The starting design is a 123-residue nanobody modelled against the calponin-homology (CH) domain of the Arabidopsis thaliana kinesin-like protein KIN-14H. It sits across a patch of helices and loops, using all three CDRs and a little framework.

Target: DLRRYEAARWVRNTLGVVGGRDLPADPSEEDFRIALRSGILLCNVLNRVKPGAVPKVVEAPNDPLVNQDGAALSAFQYFENLRNFLVFVEEMGIPTFEVSDFEKGGKSARIVECVLALKSYRE

Starting nanobody: EVQLVESGGGVVQPGGSLRLSCAASGFTFRTYLSYWYRQAAGIERELIAAITSGGTTSYVDSVKGRFTISRDNSENTMYLQMNSLRAEDTGLYYCARFLRIRVGGRRYLTDIWGQGTLVTVSS

A model of the two together, with the target as the first chain:
């Protein structure tokens, strides 16, 4: 989906080279979900649009479950990032997604719409 | 008003089992995540199990293989099956749901908590 690629490119450009390894420029739906399911990139992008939106972003640099294709959301710290992101974007009036959208077989469409709406938010 | 009520706590010997229930009452709502937390005396609440709206489960390592989170088809009641209980599982067990509420005409995503049910594992 061209909109998914637009969303991914914007996230990569917004976060710079450090984010590039974690999110491909032309991701499949699965790659997109896996790259974003920790909530780290989403919270970091949100903080660039609205500084201080998520004051504490939980990092998990050596989580072995990150390497498992199709793995469930098994790291509790990832739930915290996604929850905090969703709380803030809901208050902004931006379309939200569900945490279950990141599950194996999930669709990226609501995540893409959320990211593109955030891109369009011009503050 | 949405309320969560836990039940099923009690006193059990090491190696025993308990099944906790968490019933939701009040209006129909969309639940994004459901959780069990526990709190031992003098320490912070620990998230121990979670289930997404899509049915994917996650557990902290200390309970993995011993505890099972589940819900009924209506999603009005969530359960925690606790097997092979140990003294360190003693504590106050809370259920929680991350869901959308409406306050004064505005929508919010927030956690709603139960009051807790006490589990004591002792000889």
């Amino acid at each position: 989906d061209l909109r998914r690629y637009e969303a991914a490119r914007w996230v990569r450009n917004t976060l710079g080279v450090v984010g590039g390894r974690d999110l491909p420029a032309d991701p499949s739906e699965e790659d997109f979900r896996i790259a974003l399911r920790s909530g780290i990139l989403l919270c970091n992008v949100l903080n660039r649009v609205k500084p201080g939106a998520v004051p504490k972003v939980v990092e998990a640099p050596n989580d072995p479950l990150v390497n498992q294709d199709g793995a469930a959301l098994s790291a509790f710290q990832y739930f915290e990032n996604l929850r905090n992101f969703l709380v803030f974007v809901e208050e902004m009036g931006i379309p939200t997604f569900e945490v279950s959208d990141f599950e194996k077989g999930g669709k990226s469409a609501r995540i893409v719409e959320c990211v593109l709406a955030l891109k369009s938010y011009r503050e | 008003e949405v309320q969560l009520v836990e039940s099923g706590g009690g006193v059990v010997q090491p190696g025993g089992s308990l099944r906790l229930s968490c019933a939701a009452s009040g209006f129909t709502f969309r639940t994004y995540l459901s959780y069990w937390y526990r709190q031992a005396a003098g320490i912070e609440r620990e998230l121990i199990a979670a289930i997404t709206s899509g049915g994917t489960t996650s557990y902290v390592d200390s309970v993995k293989g011993r505890f099972t989170i589940s819900r009924d088809n209506s999603e009005n009641t969530m359960y925690l099956q606790m097997n092979s209980l140990r003294a360190e599982d003693t504590g106050l067990y809370y259920c929680a749901r991350f869901l959308r509420i409406r306050v004064g005409g505005r929508r919010y995503l927030t956690d709603i908590w139960g009051q807790g049910t006490l589990v004591t594992v002792s000889s």

Numbering runs sequentially along each chain, with no antibody scheme. The structures, and every verdict on what a change does to binding, come from computation rather than measurement.

On one side, the nanobody's Leu47, Ala50, Ser58 and Val60 gather around target Phe76 and Phe79. CDR1 and CDR2 meet the target stretch from Glu98 to Glu103. In CDR3, Phe98 and Leu109 cover the helical surface around target Leu86, Arg100 and Arg107 pair with target Glu90, and Asp111 pairs with target Arg83. All replacements are in the nanobody, and each trial starts from, and is compared with, the best design so far.

The first trial changes Tyr108 to Gly, removing a CDR3 ring that rests against target Glu91. The modelled interaction gets weaker, so tyrosine stays. Glycine only grazes target Glu90, and a new hydrogen bond from binder Tyr35 to target Arg83 does not compensate. Lost packing may contribute, but glycine could also simply make the loop too flexible.

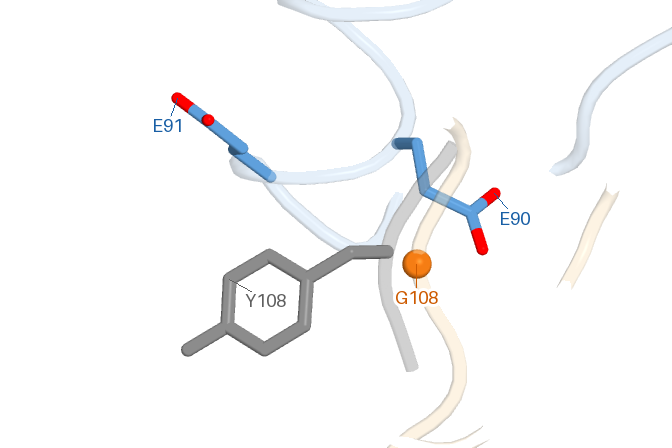
Tyr108 to Gly beside target Glu90 and Glu91, with the old side chain in gray, the new residue in orange and the target in blue. These views use one predicted model apiece and draw its polar contacts as dashes; the description keeps to bonds found in a majority of the models.

Next comes Arg100 to Ser. This CDR3 arginine forms a salt bridge with target Glu90 and a hydrogen bond with target Thr96. The replacement is expected to reduce affinity and is dropped. Serine makes no lasting contact, and binder Tyr108 also comes away from target Glu91. A short, neutral side chain probably lacks both the reach and the charge this site uses.

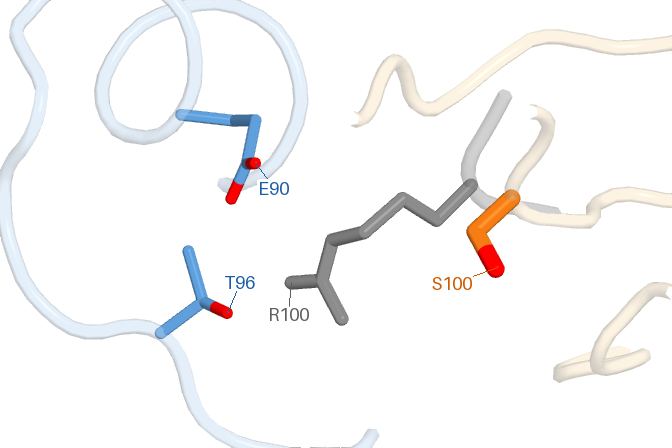
Arg100 to Ser, with target Glu90 and Thr96.

Thr110 to Gly alters a CDR3 residue with no stable target contact. Predicted affinity falls, and threonine is retained. Glycine makes no contact either, while the packing of binder Tyr108 against target Glu91 disappears. The effect looks indirect, perhaps because a freer backbone holds its neighbours in place less well.

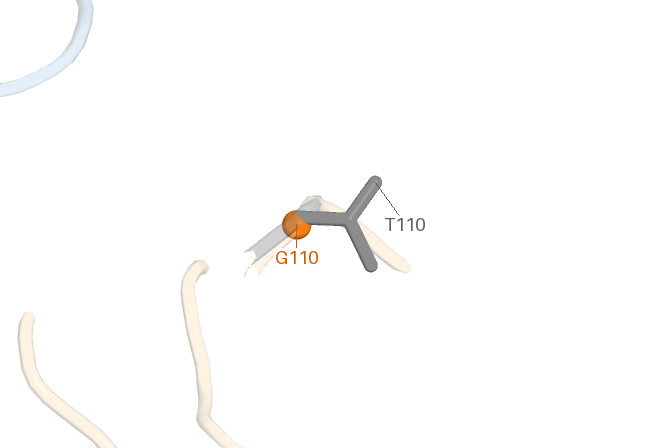
Thr110 to Gly, with no target residue near enough to draw.

In CDR2, Ser58 to His replaces a residue that hydrogen-bonds to the backbone of target Ser74 and lies against Ser74, Phe76 and Phe79. The modelled interaction gets stronger, and His58 is carried forward. Histidine gives up the hydrogen bond and packs against target Ala75, Phe76 and Phe79. Target Arg83 also gains packing from binder Leu33 and a hydrogen bond from binder Tyr35. A flat ring plausibly suits this aromatic patch better than a small hydroxyl does.

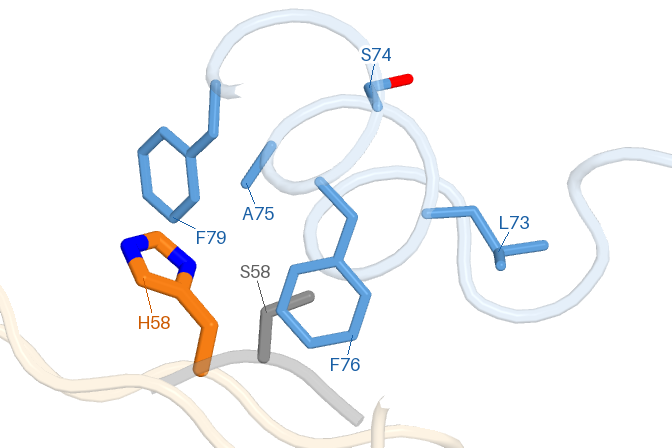
Ser58 to His, with target Leu73, Ser74, Ala75, Phe76 and Phe79.

Arg100 to His returns to the arginine that links target Glu90 and Thr96. A large loss of affinity is predicted, so arginine remains. Histidine scarcely reaches Glu90, and two other packing contacts go: binder Leu33 with target Arg83, and binder Thr52 with target Phe79. Like serine, histidine is shorter than arginine, and it is mostly uncharged at neutral pH, so both results suggest a need for a long, positive side chain.

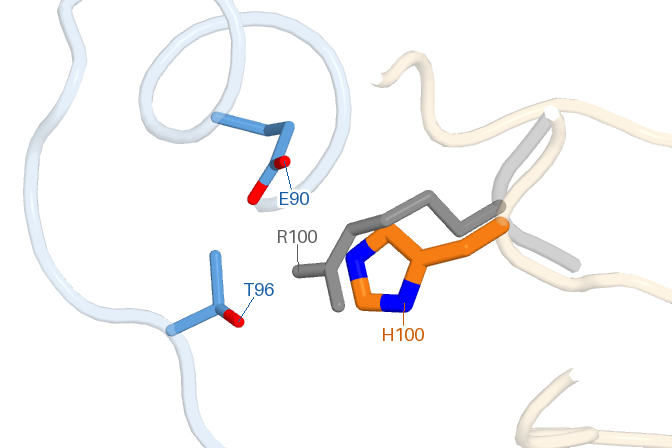
Arg100 to His, with target Glu90 and Thr96.

Ser53 to Asp changes a CDR2 residue that hydrogen-bonds to target Glu98 and Ser100. This is expected to enhance affinity, and it joins His58 in the best design so far. Aspartate hydrogen-bonds to the backbone of target Val99 and Ser100, keeps a bond to Ser100 itself and packs against it. Binder Thr52 gains contact with Val99 too. A carboxylate is a good acceptor for backbone NH groups, which apparently outweighs having the negative charge of target Glu98 close by.

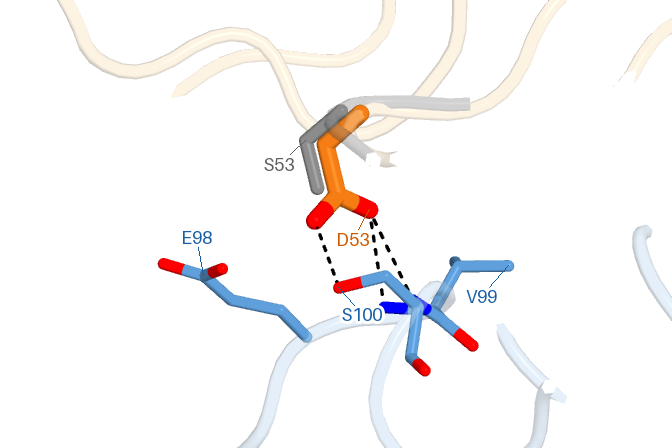
Ser53 to Asp, with target Glu98, Val99 and Ser100.

Leu109 to Met swaps the CDR3 side chain now lying across target Leu86, Val87 and Glu90. Predicted affinity is essentially unchanged, and the replacement is not adopted here. Methionine contacts Leu86 and Glu90, and binder Arg107 adds packing against Glu90, but binder Tyr32 loses its contacts with target Leu86 and Thr96. The two similarly sized hydrophobic residues seem to do much the same job.

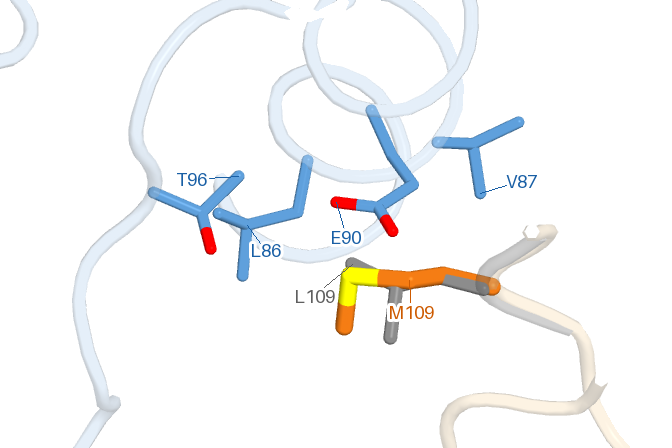
Leu109 to Met, with target Leu86, Val87, Glu90 and Thr96.

In CDR1, Tyr32 to Leu removes a ring that touches target Leu86 and Glu98 and hydrogen-bonds to Thr96. The modelled interaction holds about level, so tyrosine stays. Leucine only brushes target Leu86, Phe97, Glu98 and Val99, while binder Arg100 gains packing against target Glu90. The tyrosine's contacts may be worth little, or that gain may offset them.

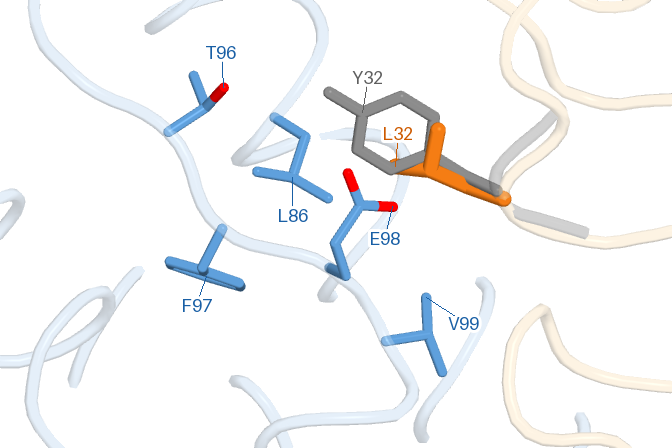
Tyr32 to Leu, with target Leu86 and Thr96 through Val99.

The next trial combines Arg30 to His, Leu99 to Val and Leu109 to Met. Beforehand, Arg30 in CDR1 packs against target Glu98 and forms a salt bridge with it, Leu99 in CDR3 has no persistent contact, and Leu109 covers target Leu86, Val87 and Glu90. Together they are expected to enhance affinity, and all three are kept.

His30 still packs against Glu98, with a hydrogen bond in place of the salt bridge. Binder Val99 stays off the target, and Met109 adds target Thr96 to leucine's contacts. Binder Arg107 gains packing against Glu90, while binder Tyr32 loses Leu86 and Thr96 and binder Tyr108 loses target Glu91. Since Met109 alone makes little difference, the gain presumably involves one or both of the others, or the combination, but none can be singled out.

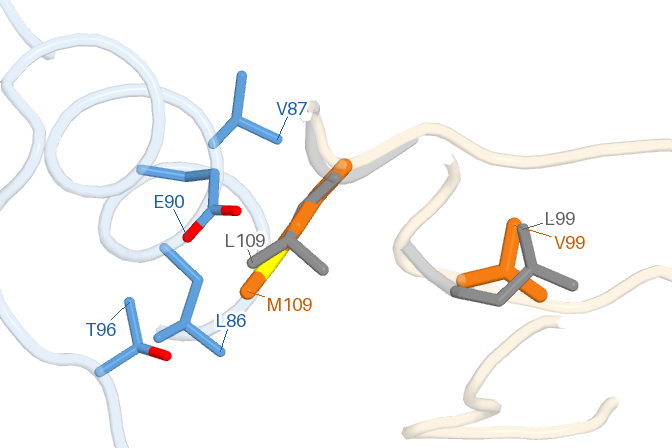
Leu109 to Met and Leu99 to Val, with target Leu86, Val87, Glu90 and Thr96.

Tyr108 to Val acts on a ring that now only skims target Glu90. There is no appreciable change in predicted affinity, and tyrosine is kept. Valine skims Glu90 as well, although binder Arg107 loses its salt bridge and packing there and binder Met109 loses target Val87. This suggests that neither the ring nor the Arg107 bridge is essential in this design.

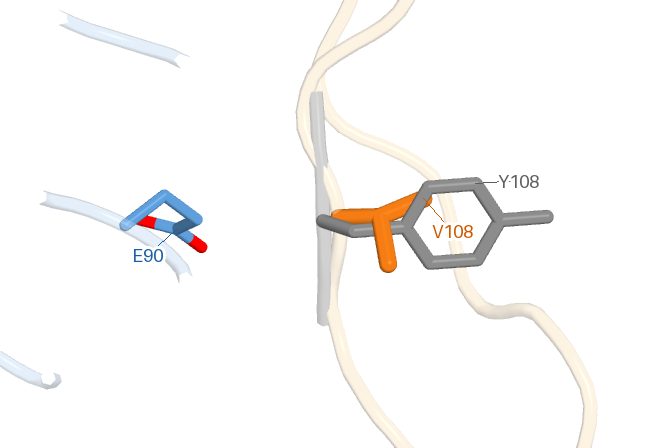
Tyr108 to Val, with target Glu90.

Ala50 to Trp enlarges a CDR2 residue that sits against target Phe76. The modelled interaction weakens, leaving alanine in place. Tryptophan reaches target Ala75, Phe76 and Phe79, and binder Tyr35 picks up Phe76, but binder His58 loses all three of those partners. The indole probably crowds out a neighbour that already covers the patch well.

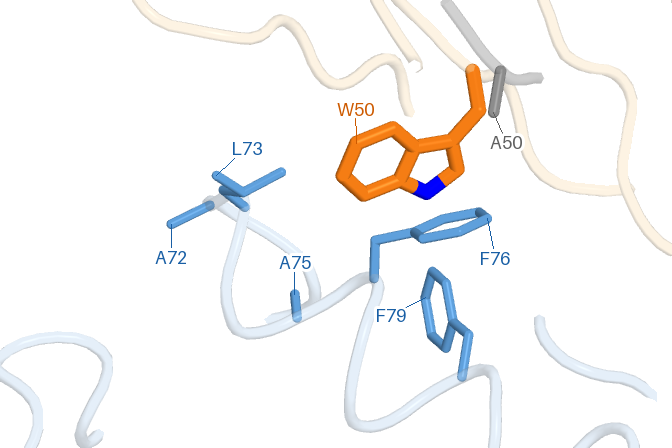
Ala50 to Trp, with target Ala72, Leu73, Ala75, Phe76 and Phe79.

Phe98 to Tyr adds a hydroxyl to the CDR3 ring nestled against target Arg83, Leu86 and Val87. It is expected to reduce affinity sharply and is rejected. The complex can no longer be placed reliably, so there are no new contacts to interpret. One possibility is that this snug, largely nonpolar site has neither room nor a partner for the hydroxyl.

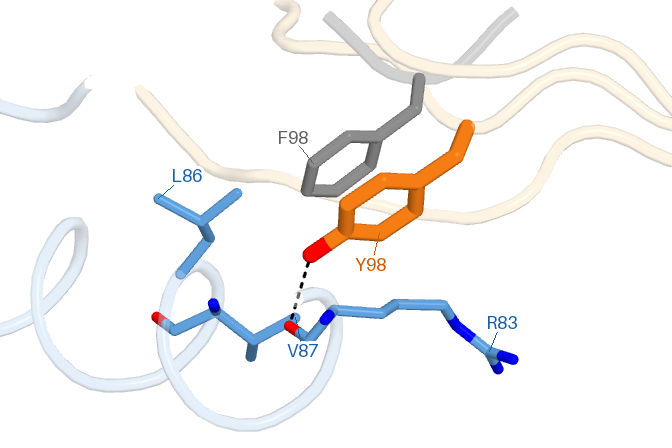
Phe98 to Tyr, with target Arg83, Leu86 and Val87.

Asp53 to Phe replaces the carboxylate that lies against target Glu98 and Ser100 and hydrogen-bonds to Val99 and Ser100. The modelled interaction gets weaker, so aspartate stays. Phenylalanine touches only Glu98, while binder Ala50 loses target Phe76 and binder Thr52 loses target Val99. Removing the charge repulsion does not appear to repay the lost hydrogen bonds, which serine and aspartate can make and phenylalanine cannot.

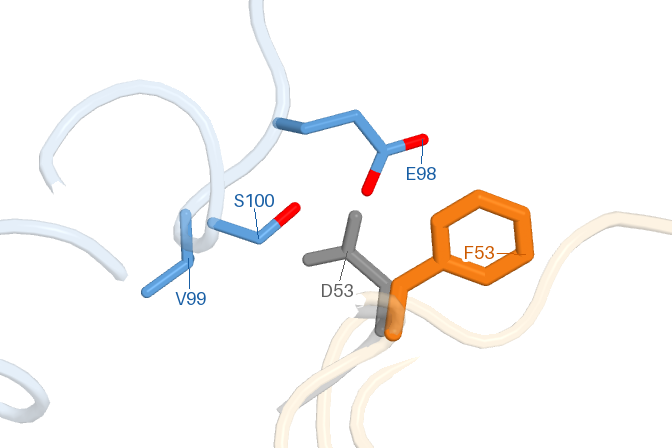
Asp53 to Phe, with target Glu98, Val99 and Ser100.

Ile101 to Leu reshapes a CDR3 side chain that does not consistently meet the target. Predicted affinity stays about the same, and isoleucine is retained. Leucine also finds no partner, as seems reasonable for a conservative swap outside the contact surface.

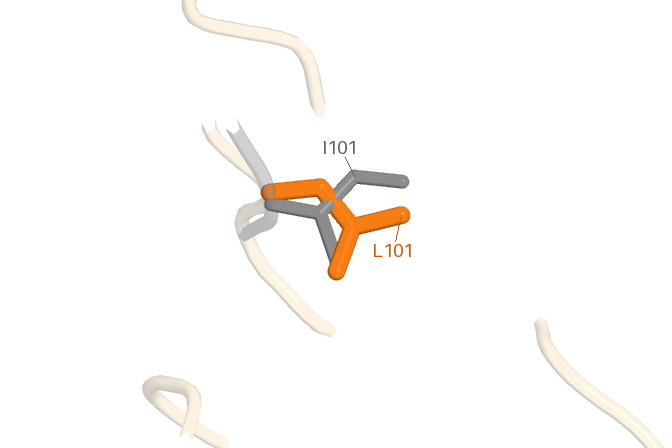
Ile101 to Leu, with no target residue near enough to draw.

Thr110 to Glu puts a charge on another CDR3 position without a regular target partner. The modelled interaction is much as before, and threonine stays. Glutamate likewise makes no stable contact. Set beside the glycine result, this suggests that backbone restraint matters more here than the particular side chain.

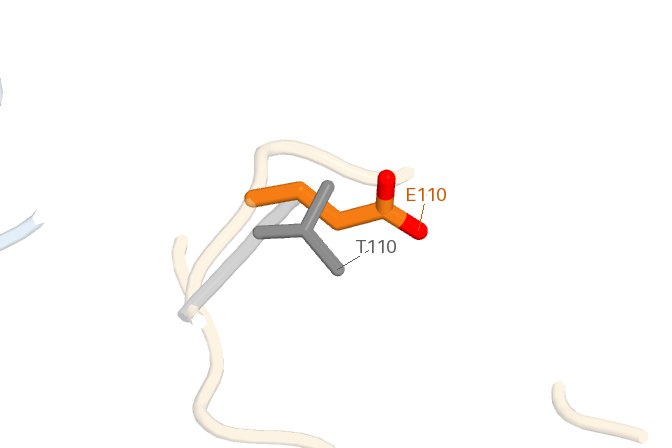
Thr110 to Glu, with no target residue within drawing range.

Another trial groups Thr28 to Asn, Tyr32 to Leu and Met109 to Leu. In CDR1, Thr28 is off the target and Tyr32 rests against target Glu98, while Met109 spans target Leu86, Val87, Glu90 and Thr96. The set is expected to leave affinity about where it is, and is not taken forward.

Asn28 remains out of contact, Leu32 lightly touches target Leu86 and Phe97 through Val99, and Leu109 keeps all of methionine's partners except Thr96. Binder Arg100 gains a salt bridge with target Glu98, while binder Asp53 stops packing against that glutamate and binder Phe98 loses target Leu86. The result fits the tolerance already seen at binder positions 32 and 109, though opposing effects could be cancelling.

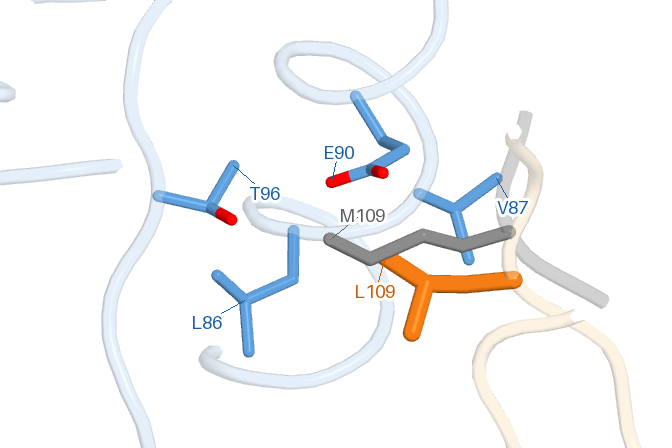
Met109 to Leu, with target Leu86, Val87, Glu90 and Thr96.

Tyr108 to Met exchanges the ring at the edge of target Glu90 for a flexible chain. Predicted affinity holds steady, and tyrosine remains. Methionine makes the same glancing contact. With valine and methionine both tolerated, the glycine penalty may reflect loop flexibility, although that trial uses an earlier design in which the ring still reaches target Glu91.

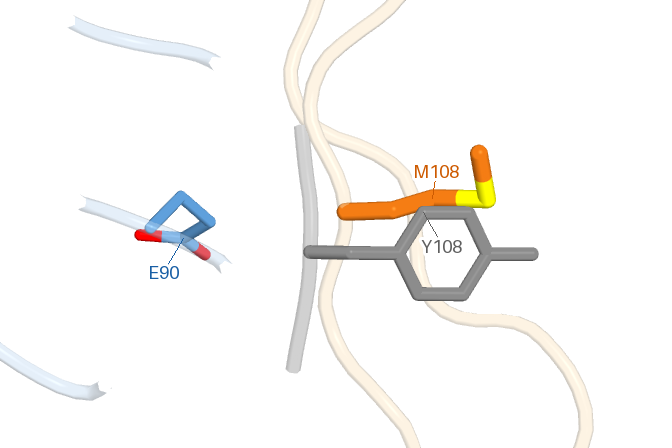
Tyr108 to Met, with target Glu90.

The best design overall carries Arg30 to His, Ser53 to Asp, Ser58 to His, Leu99 to Val and Leu109 to Met. Its interface is predicted with confidence, and its modelled interaction is far stronger than that of the starting nanobody.

Final nanobody: EVQLVESGGGVVQPGGSLRLSCAASGFTFHTYLSYWYRQAAGIERELIAAITDGGTTHYVDSVKGRFTISRDNSENTMYLQMNSLRAEDTGLYYCARFVRIRVGGRRYMTDIWGQGTLVTVSS

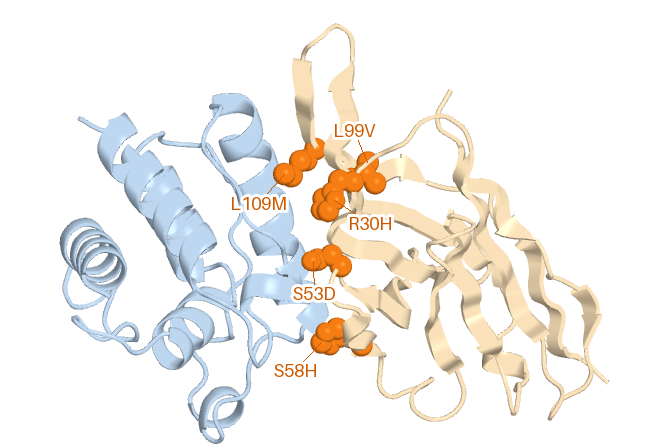
The whole final complex, with the target in pale blue, the binder in pale orange and the side chains that differ from the start as orange spheres.

For this target, the predictions favor a binder that serves three neighbouring surfaces. At target Ala75, Phe76 and Phe79, they favor a modest ring such as binder His58, with a small residue at 50 and hydrophobic support from Leu47 and Val60. Along target Glu98 to Glu103, they favor hydrogen bonding, particularly from binder Asp53 to the target backbone, accompanied by binder His30, Thr52 and Thr56. On the helix from target Arg83 to Glu90, they favor an unsubstituted ring at binder Phe98, the length and charge of Arg100, and leucine or methionine at 109, with binder Tyr35 and Asp111 engaging target Arg83.

Binder positions 32, 101, 108 and 110 tolerate some variation. The predictions argue against glycine at 108 or 110, against a bulky aromatic at 50 or 53, and most strongly against tyrosine at 98 or histidine at 100.